The target is a Flavobacterium protein from the N-acetylmuramidase family, and the sequence used here may be just one domain of it. Its site is a largely helical surface with adjoining loops, offering aromatic, polar and charged side chains.

Target sequence: MKTGISENAFKKAAAKIGCEVRAVKAVDKVESKGSGFLSTGEVKILFEPHIFWKELRKVGVNPIVSDICYPKQGTKPYGKESQQHARLQKAVVINRNAALMSASWGRFQIMGFNFKLCGCKTLQEFINKMNESEESQLDLFVNYIINSYLDDELIEKDWKSFAFQYNGPLYYKNNYDGKLNTAYNLMK

Starting binder, a 68-residue minibinder: MLTLEELIAEDNNGDTSKTVKLIKAVERAFDEEMPDKDPTERGLTSFYIGLRNHEGFDVDLEELLASQ

A model of the two together, with the target as the first chain:
């Protein structure tokens, strides 16, 4: 119930974007790293200390607050996937909204600060929907694609431009555009 | 749906004093990284969203401004 994305959910996602179902499935296969939930039932997250630094500064909080808040990405190891909720809770104690905005969430690893691009009016609405199901996480992802103007890339199957925007300028080091093209061609 | 200007303003907590500078820096970065693409408003907005999301970009907003 919480996990799994039905064929109908993929069809609805593609219809909303205006692209082929195969394009959505290819993105899911390549860009997701499996389930949007941990075996504990908690939403899959990754807490980003350098984003937490930036979010605290935006609200006028002194960011020199903890070993989980620093300006430069990679200053300390991120730890294991099983440790991410504990890391998030340390940040929540400092400033809840900044902490939640500073993690990536769910199957598609959407940053919390993108909640409006996901079609949510509030951060809490985003968190609730991330906790609901993988199909709810897909709906958030679909809204993100549309509102971040990546729908044309999926319609046109412009895998290089999609991977550049979604995976970053070093997308070619892991062959993301090639993986997307291969996954798309294997789908029926 | 937010425009590029609105996104930049929101990311800076409503402070628009650097918005024009940031838009121009985004345009220069886009032209460098996406030379085969026209710098449409939607393309620049998508590119900006990518910049703020990714660990793999060498470009941070503060660093982007500093490089000007």
């Amino acid at each position: 119930m919480k996990t799994g994305i039905s064929e109908n959910a993929f069809k609805k996602a593609a219809a909303k974007i205006g692209c082929e179902v195969r394009a959505v499935k290819a993105v899911d296969k390549v860009e997701s790293k499996g389930s949007g939930f941990l075996s504990t039932g908690e939403v899959k997250i990754l807490f980003e200390p350098h984003i937490f630094w930036k979010e605290l500064r935006k609200v006028g909080v002194n960011p020199i607050v903890s070993d989980i808040c620093y300006p430069k990405q990679g200053t300390k190891p991120y730890g294991k996937e099983s440790q991410q909720h504990a890391r998030l809770q340390k940040a929540v104690v400092i400033n809840r909204n900044a902490a939640l905005m500073s993690a990536s969430w769910g199957r598609f690893q959407i940053m919390g600060f993108n909640f409006k691009l996901c079609g949510c009016k509030t951060l809490q609405e985003f968190i609730n929907k991330m906790n609901e199901s993988e199909e709810s996480q897909l709906d958030l992802f679909v809204n993100y694609i549309i509102n971040s103007y990546l729908d044309d890339e999926l319609i046109e199957k412009d895998w290089k431009s999609f991977a550049f925007q979604y995976n970053g300028p070093l997308y070619y080091k892991n062959n993301y555009d090639g993986k997307l093209n291969t996954a798309y061609n294997l789908m029926k | 749906m937010l425009t590029l200007e609105e996104l930049i303003a929101e990311d800076n907590n409503g402070d628009t004093s650097k918005t024009v500078k940031l838009i121009k820096a985004v345009e220069r970065a886009f032209d460098e990284e996406m030379p085969d693409k026209d710098p449409t408003e939607r393309g620049l907005t998508s590119f900006y969203i990518g910049l703020r999301n990714h660990e793999g970009f060498d470009v941070d907003l503060e660093e982007l401004l500093a490089s000007q």

All the structures and binding effects here come from computation, and none has been measured. Mutations are always in the binder, and each candidate is compared with the parent sequence, meaning the best design up to that point.

D11→Y is disfavored by the calculation. In the parent, the backbone of binder D11 hydrogen-bonds to target K58, while the mutant cannot be placed reliably. Tyrosine has the same backbone, so the likelier trouble is its bulk or the loss of negative charge near a lysine.

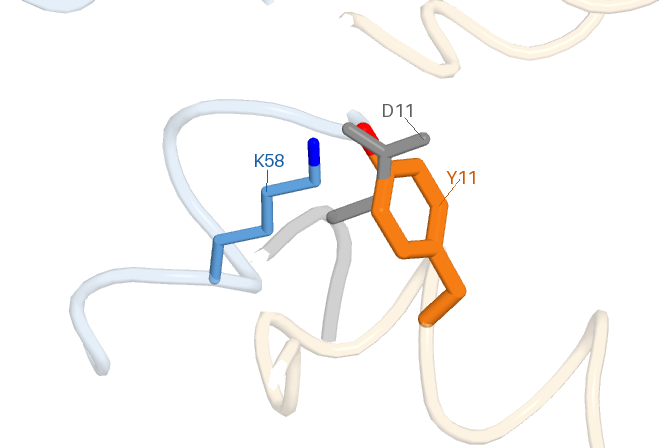
D11→Y near target K58, overlaid on the parent's pose, with the old side chain gray, the new one orange and target residues blue. Dashes in these pictures mark polar contacts in a single prediction; the discussion ignores those that don't recur across predictions.

P35→S leaves the calculation indifferent. Neither residue at this loop position keeps a contact with the target. Binder M34 loses touch with target S161 at no evident cost, and the parent stays.

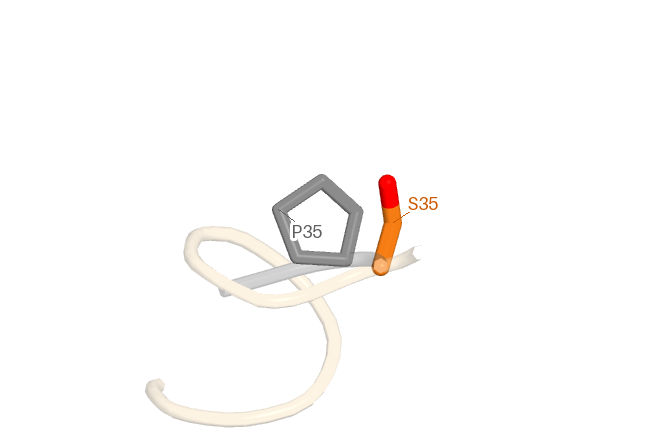
P35→S, with no target residue close enough to draw.

G50→S + H54→F + D60→Y comes out disfavored, and no dependable binding mode emerges. Binder H54 had rested against target Y166, N167 and G168 and hydrogen-bonded to the Y166 backbone, a bond phenylalanine's ring cannot make. G50 only grazed target Q165, and D60 had no lasting contact. The histidine is a natural suspect, but the mutations aren't tested separately.

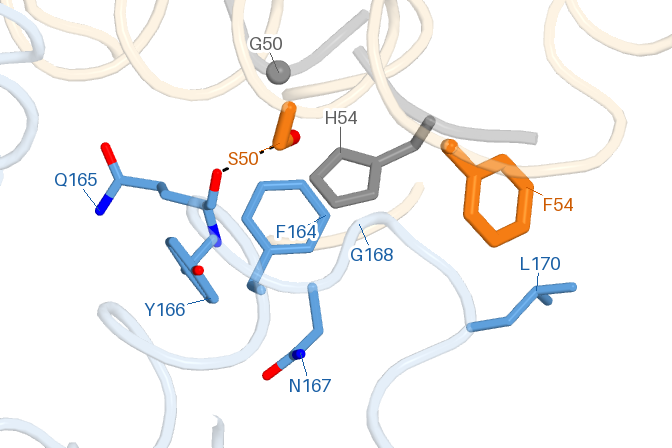
H54→F and G50→S beside target residues F164 to G168 and L170.

The calculation strongly disfavors F47→Q + I49→L + E55→R, again without a trustworthy pose. Binder F47 had leaned on target F164, and I49 on L117, Y144 and S148. Binder E55 sat near the like-charged target E48, so arginine looks reasonable on paper. Losing the aromatic contact at 47 may outweigh that, though the blame can't be assigned.

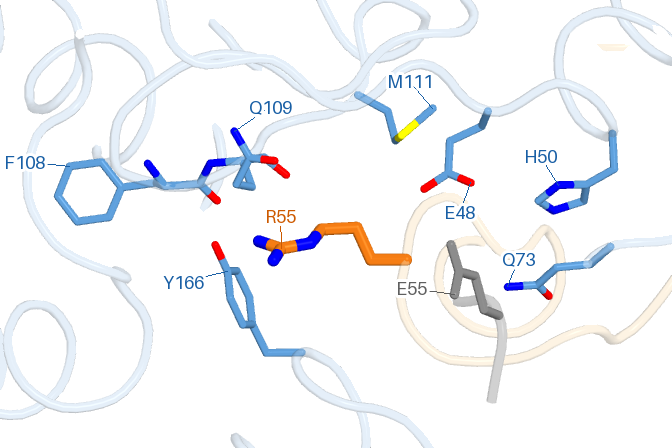
E55→R overlaid on the parent's pose, near target E48, H50, Q73 and Y166.

F57→L is neither favored nor disfavored. Binder F57 lay against target G168 and P169, whereas leucine finds no regular partner, and the bond from binder D11 to target K58 also goes. These contacts seem to contribute little in this pose. The parent is kept.

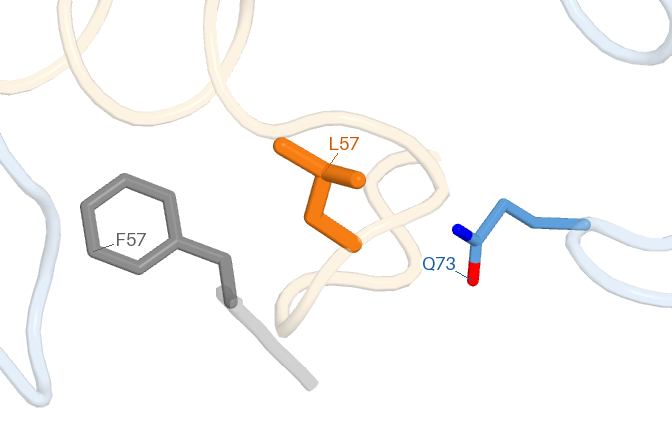
F57→L with target Q73, the old binder overlaid on the new pose.

L2→Y + S46→F + R52→L is strongly disfavored, and the complex becomes too uncertain to read. Binder S46 had hydrogen-bonded to target Q165 and the S148 backbone, while R52 lay against target F113 and bonded to N114. L2 only brushed target Y149. Removing polar groups from the interface helix and forcing a ring into a serine's space could both contribute.

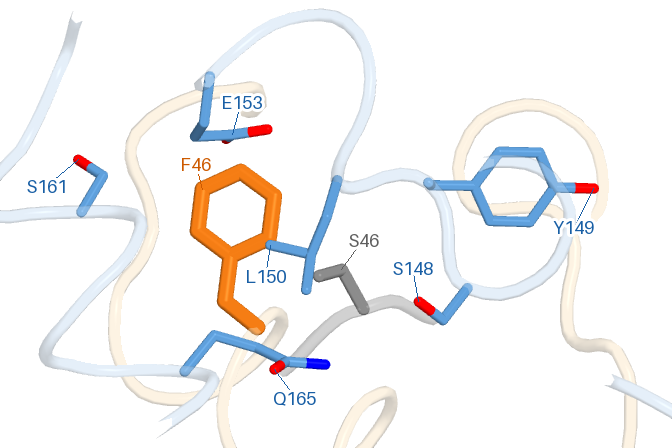
S46→F overlaid on the parent's pose, among target S148, Y149, S161 and Q165.

T45→V is strongly favored by the calculation and becomes the parent sequence. Both residues sit in the binder's third helix against target Y149. Valine has nearly threonine's shape, with a methyl in place of the hydroxyl, which probably suits the aromatic ring better. The backbone of binder L2 also gains a hydrogen bond to Y149, while binder M1 and M34 let go of target N147 and S161, respectively.

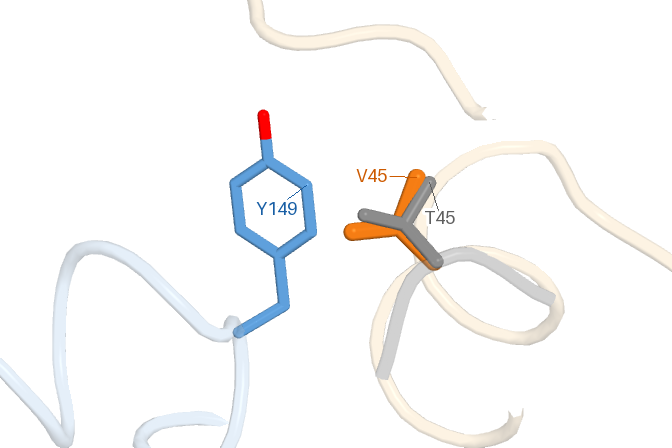
T45→V next to target Y149.

S17→E is favored, so it is carried forward too. Neither residue at this position in the second helix holds on to the target. Elsewhere, binder H54 gains a hydrogen bond to the backbone of target Q165, and the backbone of binder E55 bonds to target H50. The benefit looks indirect, and the contacts don't reveal its cause.

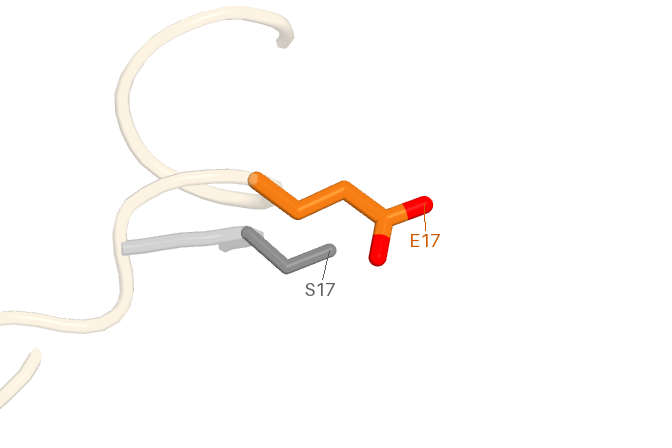
S17→E, with no target residue within drawing range.

For L2→I + G14→P + V59→L, the calculation is unfavorable. Isoleucine keeps the backbone bond to target Y149 but loses leucine's snug contact with it, and position 14 stays clear of the target. Position 59 leaves target P169 and merely skims target R57. Binder F57 picks up target E55 and K58, but the binder's own E55 loses its bond to target H50 and its salt bridge to K54. No single mutation can be blamed.

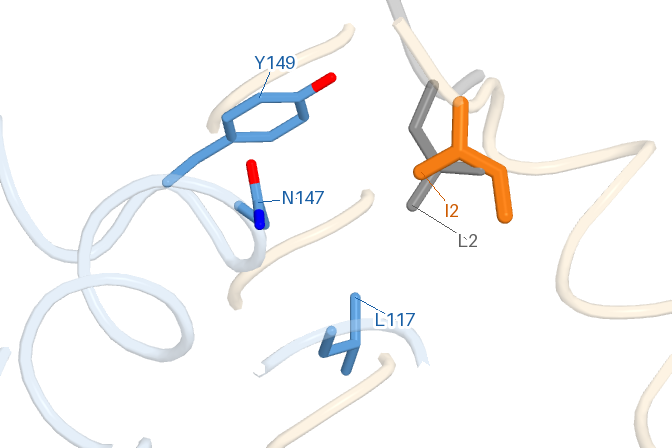
L2→I near target L117, N147 and Y149.

G43→A makes no real difference to the calculation. Neither residue engages the target, although binder S46 settles against target Y149. The third helix apparently tolerates a methyl here, but the parent is unchanged.

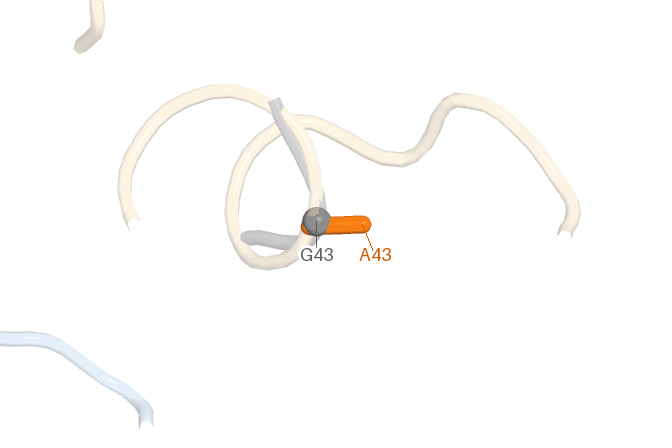
G43→A, with no target residue near enough to show.

K37→T is strongly disfavored. From its loop, binder K37 formed salt bridges with target E153 and D158 and a hydrogen bond with S161. Threonine, short and uncharged, makes none of these. The binder shifts, gaining bonds through S46 but losing those from H54 to the target backbone. The lysine's reach and charge appear to anchor the binder at this acidic patch.

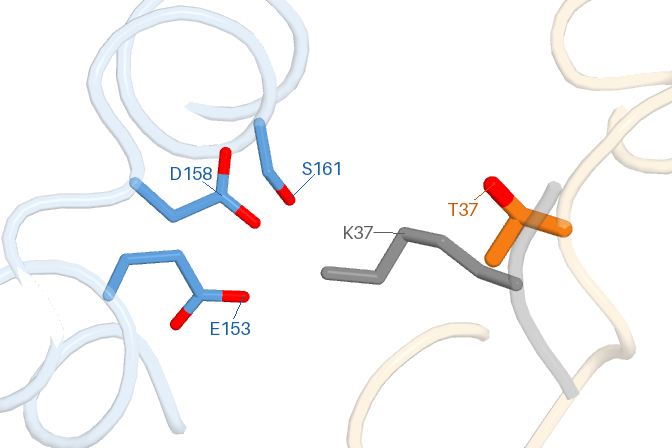
K37→T beside target E153, D158 and S161.

The calculation disfavors E10→Y. Binder E10, in the first helix, had a salt bridge with target K116, which tyrosine hardly reaches. Binder L51 and V59 also lose target F164 and P169, respectively. An aromatic ring seems a poor substitute for the charge pair in this pose.

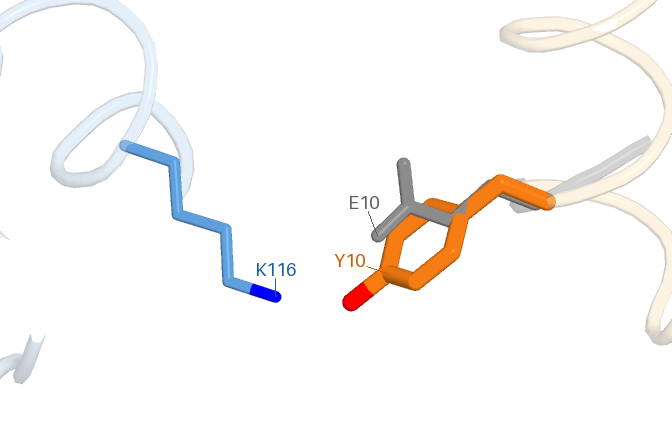
E10→Y near target K116.

G43→A + I49→L + E55→Y is favored and becomes the new parent sequence. A43 just reaches target Q165. L49 keeps target L117 and S148, gives up Q165 and adds a backbone hydrogen bond to Y144. Y55 trades glutamate's interactions with target H50 and K54 for glancing contact with H50, Q73 and N167. The binder repositions, bringing its F30 onto target F164 and its M34 onto K160 and S161, while the L2 bond and E10 salt bridge are among the losses.

G43→A was neutral alone, so the gain presumably needs at least one of the other mutations. I49→L also appeared in a strongly disfavored combination, a reminder that a group's result doesn't describe each member.

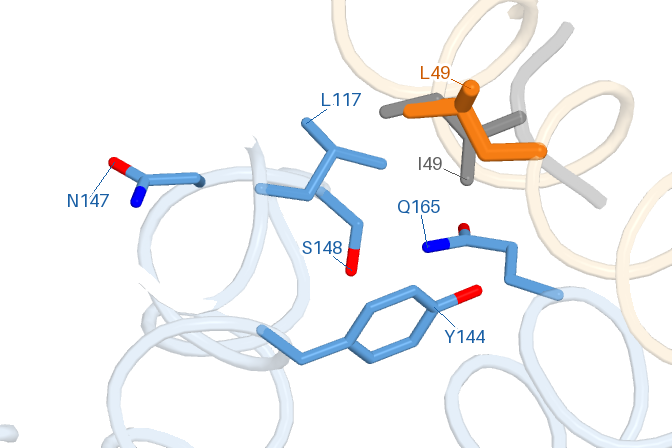
I49→L among target L117, Y144, N147, S148 and Q165.

L51→Y proves strongly disfavored. Binder L51 rested on target P169, and tyrosine touches both P169 and F164. However, the binder moves, its F30 and E33 lose F164, and its M1 loses target Y149. The larger ring probably displaces useful neighbors, and recovering the L2 bond and E10 salt bridge doesn't compensate.

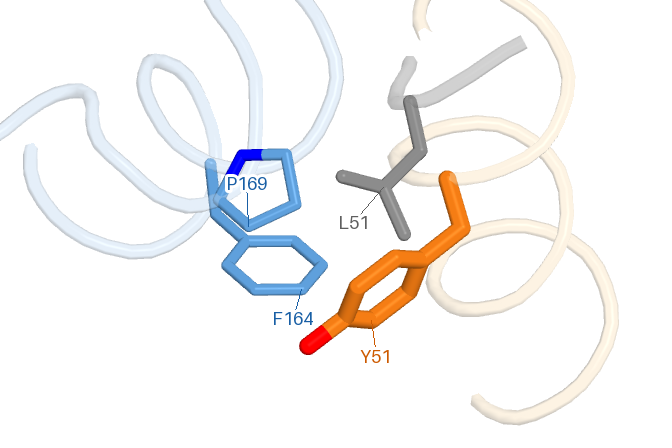
L51→Y with target F164 and P169.

With Q68→M, the calculation is strongly unfavorable. The binder's terminal glutamine lay against target L170 and Y172, whereas methionine ends up on F164 in a shifted pose. Binder F30 loses F164, M34 loses target K160, and S46 loses its bond to the S148 backbone, despite new polar contacts with target K58. The more hydrophobic end may compete for F164.

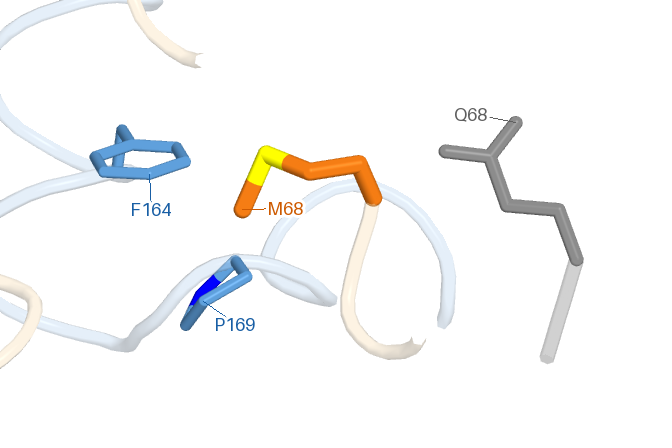
Q68→M with target F164 and P169, the old binder overlaid on the new pose.

G56→Q is strongly disfavored by the calculation. Glycine scarcely met target I51, while glutamine contacts I51 and F113 and makes a backbone hydrogen bond to target H50. In exchange, binder F57 loses F113 and L65 loses target P169. The loop may need glycine's small size or backbone freedom more than it needs extra contacts.

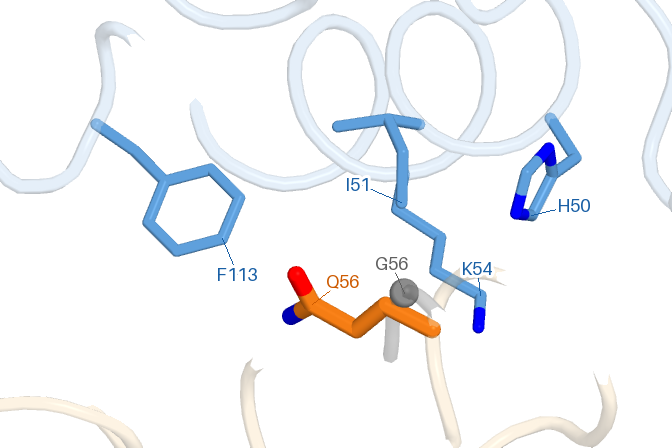
G56→Q among target H50, I51, K54 and F113.

L49→Y is about even in the calculation, so leucine stays. Tyrosine preserves the contacts with target L117 and S148 and the backbone bond to Y144, and binder S46 gains a bond to the backbone of target Y149. There seems to be room for a ring, but no clear reward.

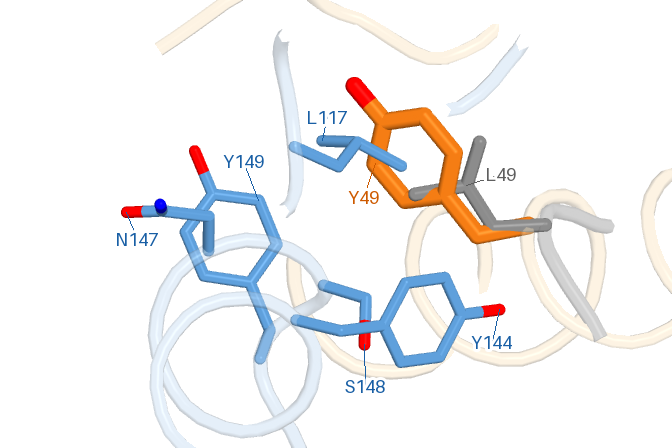
L49→Y near target L117, Y144, S148 and Y149.

The best design overall carries S17→E + G43→A + T45→V + I49→L + E55→Y. It is strongly favored over the start, and its interface is predicted with confidence.

Final sequence: MLTLEELIAEDNNGDTEKTVKLIKAVERAFDEEMPDKDPTERALVSFYLGLRNHYGFDVDLEELLASQ

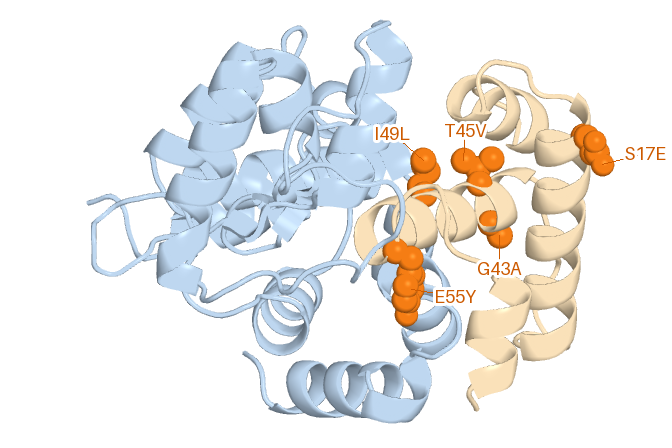
The final complex, with the target pale blue, the binder pale orange and the side chains that differ from the start as orange spheres.

For this target, the predictions favor a helix that mixes nonpolar contacts with well-placed hydrogen bonds. Binder position 45 does better with valine than threonine against target Y149, and 49 accepts leucine or tyrosine beside target L117 and S148. Binder F30, M34 and F47 gather around target F164, while L51, L64 and L65 cover P169. In the final model, binder S46 bonds to target S148 and Q165, R52 and N53 to N114, and H54 to Y166, although none of these was mutated alone.

Around that helix, the predictions favor lysine at binder position 37, facing target E153 and D158, and they retain binder R42 opposite target D151 and D152. They also prefer glutamate at binder position 17, glycine at 56 and glutamine at 68. Avoid replacing the acids at binder positions 10 and 11 with tyrosine, and be wary of added bulk at 51 or 56, where new local contacts come at the expense of others and predicted binding suffers.